The starting design is a 76-residue minibinder that lays two helices against a GNAT family N-acetyltransferase from Bacillales.

Target: MAILKIPTIPIKIAESIENLRSQGWQDEDFLNFSGYDEESPEARMLYHFFRNNRVIFAAAIINHYQVVDTP

Starting binder: MSREGREALMRLIFSELSANLRQAVREGDAETIEAIQRFGIGFYLAAVKSGDLFAQRLMREFLRNVERGLREVRAQ

Predicted starting complex, target first:
Amino acid sequence: MAILKIPTIPIKIAESIENLRSQGWQDEDFLNFSGYDEESPEARMLYHFFRNNRVIFAAAIINHYQVVDTP
Amino acid sequence: MSREGREALMRLIFSELSANLRQAVREGDAETIEAIQRFGIGFYLAAVKSGDLFAQRLMREFLRNVERGLREVRAQ
Repeated sequence: MAILKIPTIPIKIAESIENLRSQGWQDEDFLNFSGYDEESPEARMLYHFFRNNRVIFAAAIINHYQVVDTP
Repeated sequence: MSREGREALMRLIFSELSANLRQAVREGDAETIEAIQRFGIGFYLAAVKSGDLFAQRLMREFLRNVERGLREVRAQ
């Protein structure tokens, strides 16, 4: 199992991650289930992805990722 | 989210990380074990930041298992 060292994630998820990084979010902020503001549609989307793709999301935050945007 | 919901999710994360660790150990893949270690540290630091003692204990146990796995692979 080549644990998703460099996962591929949807472009909207990647954009949300980078937006939050630009606001100062660190890795441990992303991996904290209690830190997401559910009033923000972006945060809700990212949290939903995290809950359903736990190890993939951890890999994306910690090891970086590739983006597949298939129009 | 309820405390019980968070604990269930953390148990799922522990289970998923442990399965990946066991496979990486079987394959002798130290680089993958090191990647898994970084994931465990990330979840541990998140648990510390949120004050989640259950998650902290679970991730400490996982990280001990990671260290044991690394020693095993490197000794071969």

The binder's first helix gathers L9, L12, I13 and E16 around target R54, with L9 and I13 also reaching target F33. Its second helix sets F39 and F43 against a largely hydrophobic surface that includes target L31, F50, A58 and I62, then runs past target E28 and D29. All structures and binding effects here come from computer modelling, and none is a measurement.

The first candidate is Q23H, at a first-helix glutamine that rests against target M1. Compared with the starting design, its predicted binding is about equivalent. The histidine finds no lasting partner, which suggests that the original contact contributes little. The starting design remains the running best.

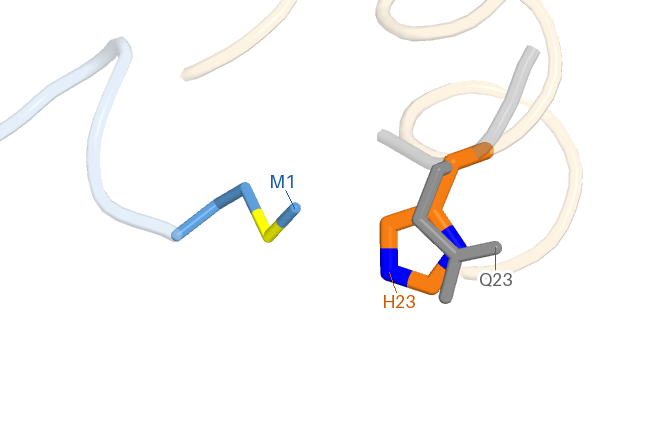
Q23H beside target M1, with the old side chain in gray, the new one in orange and the target in blue. Throughout, dashed lines are the polar contacts of just the one model drawn; the discussion ignores those that don't recur across predictions.

A46R replaces a second-helix alanine nestled against target E28, L31 and N32. This binder is predicted to bind far more weakly than the running best. It cannot be placed reliably on the target, so its contacts are unknown. Arginine might seem suited to the acidic residues nearby, but there is probably too little room for it.

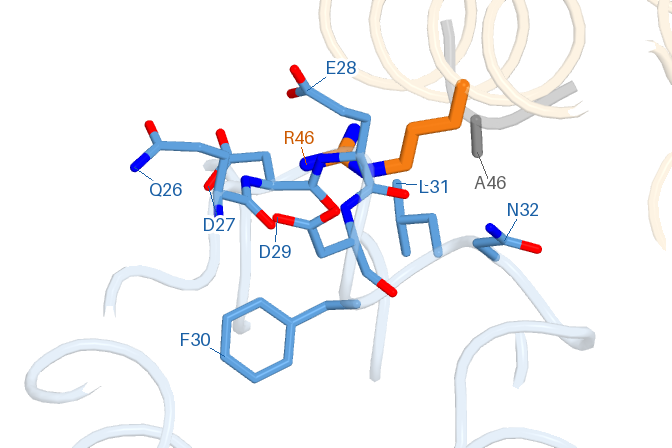
A46R laid onto the earlier pose, with target E28, D29, L31 and N32.

A46Y offers the same target residues an uncharged aromatic ring in place of the methyl group. The computed effect on binding is strongly unfavorable. Again no dependable binding arrangement emerges. Since charged and neutral replacements fare alike, bulk is the likely problem, and A46 stays.

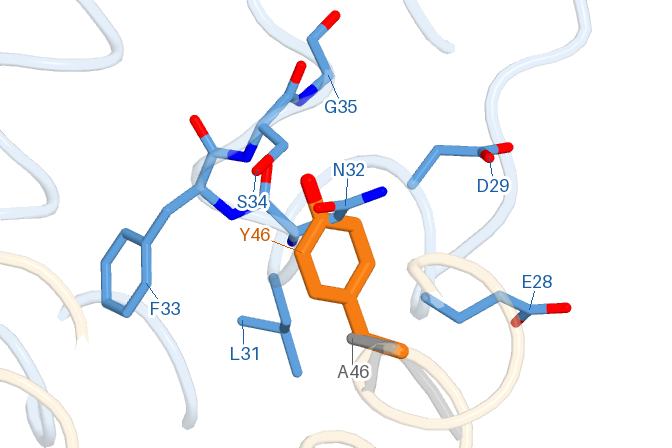
A46Y laid onto the earlier pose, with target E28, L31, N32 and F33.

On the first helix, E16N replaces the glutamate that lies along target R54 and forms a salt bridge with it. In this variant, the modelled interaction is greatly weakened, and the binder's placement is uncertain. Asparagine is shorter and neutral, so loss of the charge pairing is a plausible cause. E16 is retained.

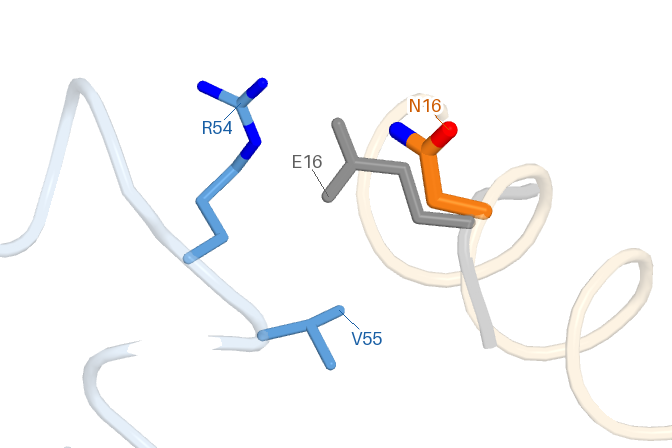
E16N laid onto the earlier pose, near target R54 and V55.

L9M changes a first-helix leucine seated among target F33, R51 and R54. The result is expected to be a far tighter binder than the running best. Methionine touches the same residues, while binder M1 and R6 gain contact with target F33. Its flexible, unbranched chain may fit better between the ring and the arginine stems, letting its neighbors settle closer. L9M is carried forward.

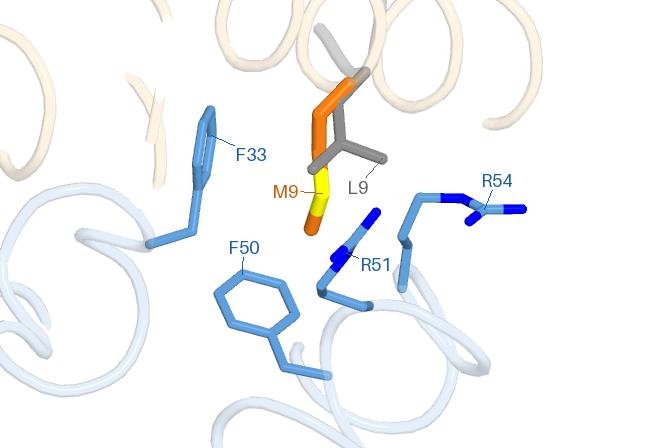
L9M among target F33, F50, R51 and R54.

T32A shortens a second-helix threonine that only grazes target L4. For this binder, the replacement is predicted to be roughly binding-neutral. Alanine brushes target M1 and L4, consistent with a peripheral position that contributes little either way. It is not adopted.

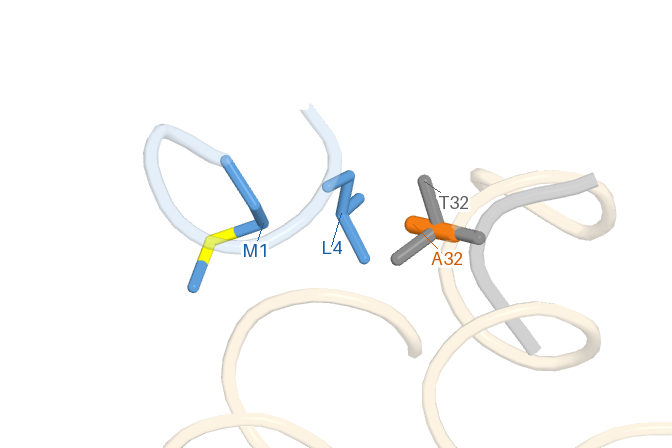
T32A near target M1 and L4.

R38E reverses the charge of a second-helix arginine that leans on target I62. Set against the running best, its computed binding is far worse. There is no trustworthy geometry to inspect, but glutamate may lack the reach to cover I62, or its charge may suit this spot poorly. R38 stays.

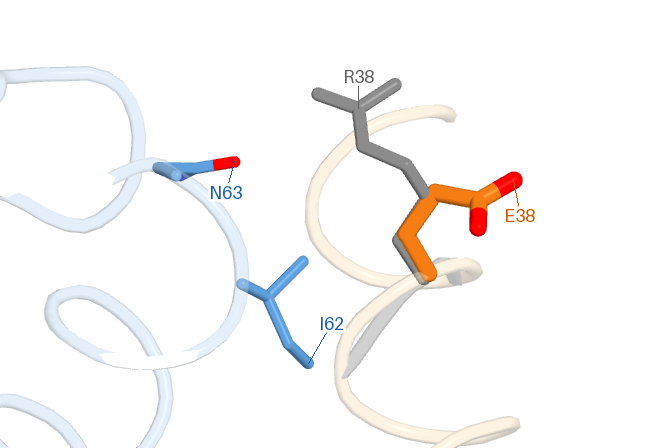
R38E laid onto the earlier pose, beside target I62 and N63.

S50A removes the hydroxyl from a second-helix serine in marginal contact with target N32. This candidate is predicted to bind much more weakly than the running best, and its position on the target is unresolved. Such a light original contact does not explain so large a loss. The serine is kept.

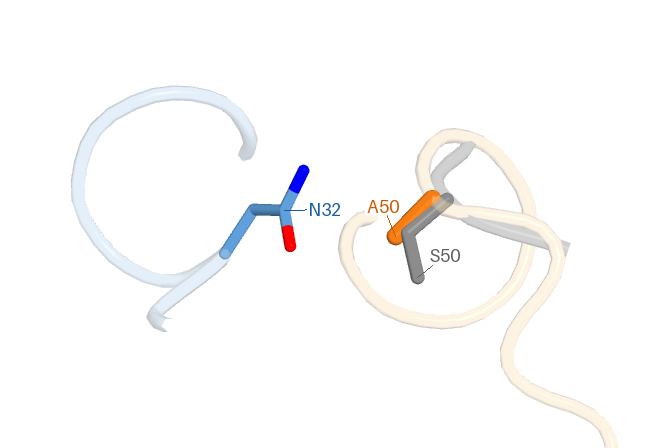
S50A laid onto the earlier pose, next to target N32.

A46V puts a modest, branched side chain where alanine meets target E28, L31 and N32. The prediction is strongly unfavorable. Valine touches target D27, E28 and L31, and the wider interface shifts. Binder F39 loses target V55 and N63, F43 trades target F50 for I62, and binder E16 and A35 pick up target V55 and K5, respectively. Together with arginine and tyrosine, this suggests that even a little extra bulk keeps the helix from seating. Alanine remains.

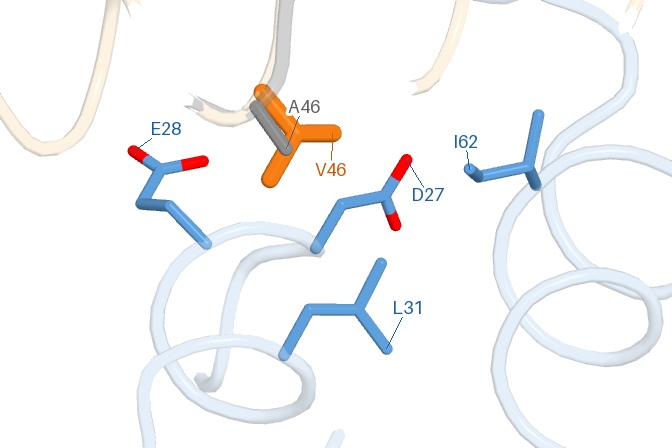
A46V with the old binder laid onto the new pose, showing target D27, E28, L31 and I62.

M1A trims the binder's first residue, which sits in a loop against target F33 and Y47. The modelled interaction is essentially preserved. Alanine only skims Y47, and binder M10 and I13 lose contact with F33. These contacts appear dispensable, but with no clear gain the running best is unchanged.

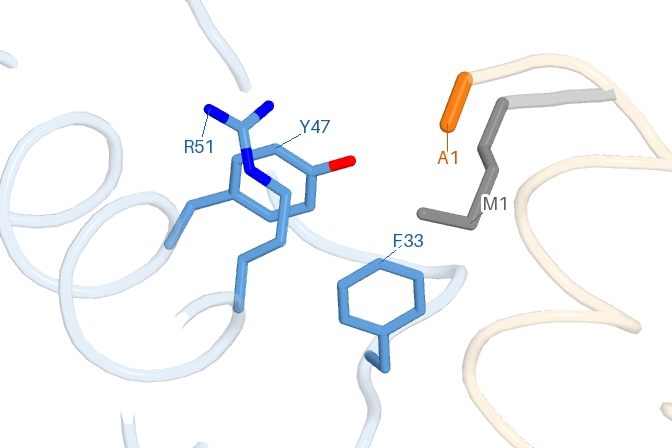
M1A near target F33, Y47 and R51.

R38H swaps the arginine lying against target I62 for a compact, mostly neutral ring. The resulting binder is expected to be far looser than the running best, and it has no well-defined placement. Histidine and glutamate both give up length and positive charge, so either property could be what matters. Arginine is retained.

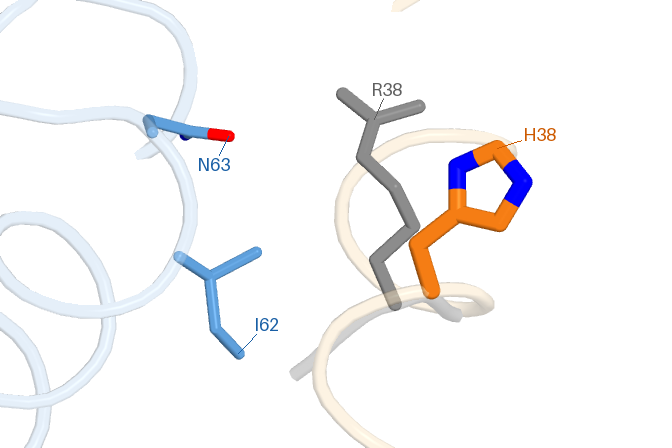
R38H laid onto the earlier pose, beside target I62 and N63.

K49H replaces the second-helix lysine that forms a salt bridge with target D29. The replacement is predicted to hinder binding severely. Histidine makes only glancing contact with D29, probably because it is too short and too seldom charged to maintain the pairing. K49 stays.

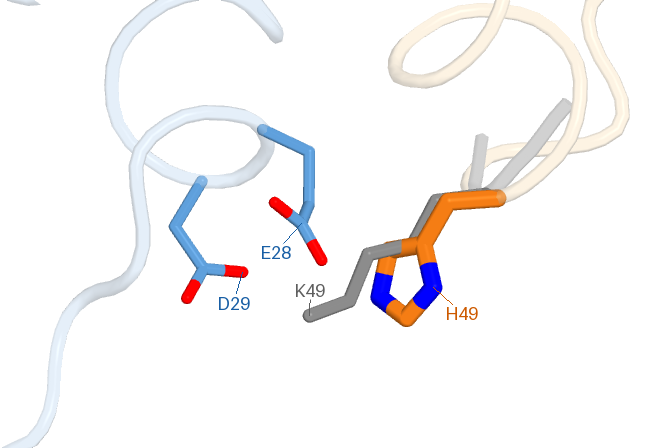
K49H facing target E28 and D29.

F39L reduces a second-helix side chain that, in the running best, contacts target V55, A59, I62 and N63. Compared with that design, its predicted binding is better. Leucine sits against target A58, A59 and I62. Binder R38 gains a hydrogen bond to target N63, while binder A35 and K49 gain contact with target K5 and E28, respectively. A smaller hydrophobic group may let the helices nest more closely. F39L joins L9M in the running best.

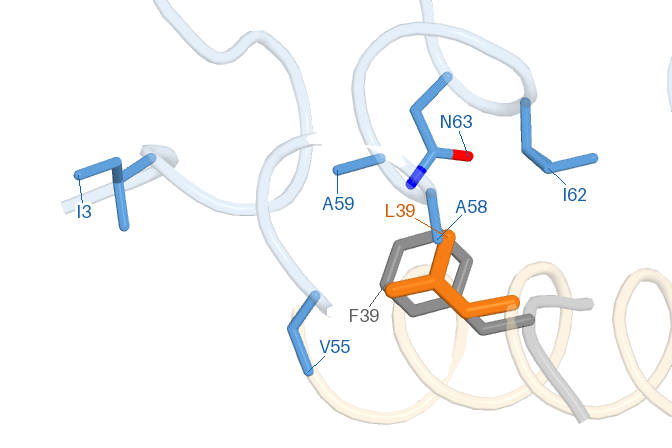
F39L among target V55, A58, A59, I62 and N63.

E16I substitutes a hydrophobic side chain for the glutamate paired with target R54. This binder is computed to bind far more weakly than the running best. Isoleucine contacts target V55 instead, binder R6 loses target F33 and S34, and binder M9 loses target R51. As with asparagine, the missing salt bridge is the likely cause, and the replacement is dropped.

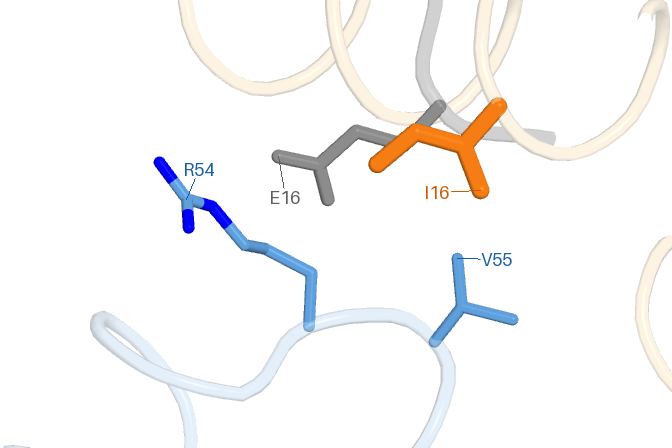
E16I beside target R54 and V55.

M1A is now tried with F39L present, where the binder's methionine rests against target F33 alone. Its predicted effect is about neutral. Alanine holds no persistent contact, and binder K49 loses its contact with target E28. The first side chain seems to matter little in either background, and the running best stands.

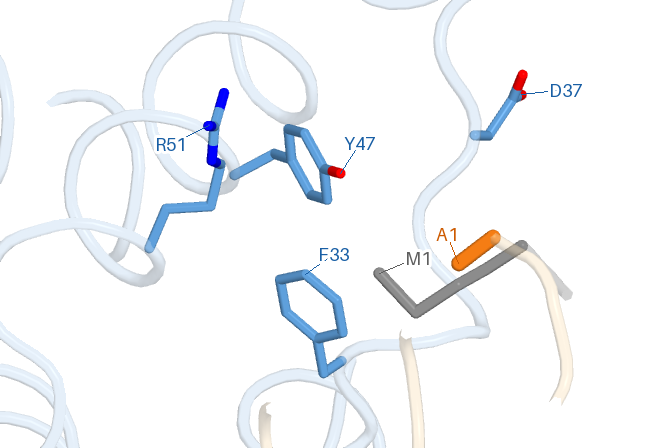
M1A with target F33, D37, Y47 and R51.

M10I introduces a branched side chain at a first-helix methionine that touches target F33. In this variant, the computed interaction stays about as strong. Isoleucine keeps the F33 contact while its neighbors rearrange: binder M1 moves from target F33 to S34 and Y47, R6 leaves F33, and M9 trades target R54 for F50. These changes may roughly cancel, and M10I is not adopted.

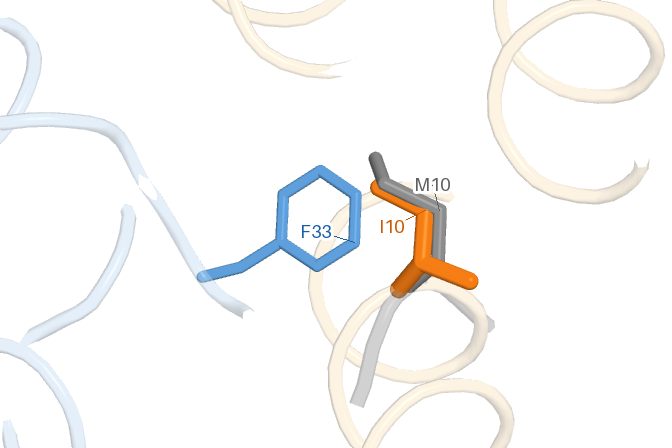
M10I against target F33.

The best design overall carries L9M and F39L. It is predicted to bind far better than the starting design, and its interface is modelled with confidence.

Final binder: MSREGREAMMRLIFSELSANLRQAVREGDAETIEAIQRLGIGFYLAAVKSGDLFAQRLMREFLRNVERGLREVRAQ

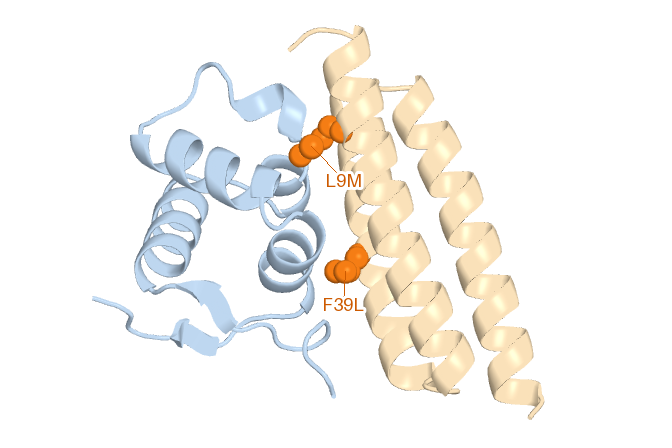
The final complex, with the target in pale blue, the binder in pale orange and the side chains changed by L9M and F39L as orange spheres.

For this target, the predictions favor closely fitted hydrophobic side chains flanked by salt bridges. On the binder's first helix, that means methionine over leucine at position 9, facing target F33, R51 and R54, and glutamate at 16 to pair with R54. On the second, it means leucine over phenylalanine at 39, against target A58, A59 and I62, with arginine at 38, a small alanine at 46 and lysine at 49 to pair with target D29. Serine is preferred to alanine at 50, for unclear reasons. Binder L12, I13 and F43 also line the interface, though no candidate tests them.

Binder positions 1, 10, 23 and 32 tolerate the replacements tried, with no clear predicted gain. The predictions argue against adding bulk at 46, removing the hydroxyl at 50, or giving up the reach and charge of the side chains at 16, 38 and 49.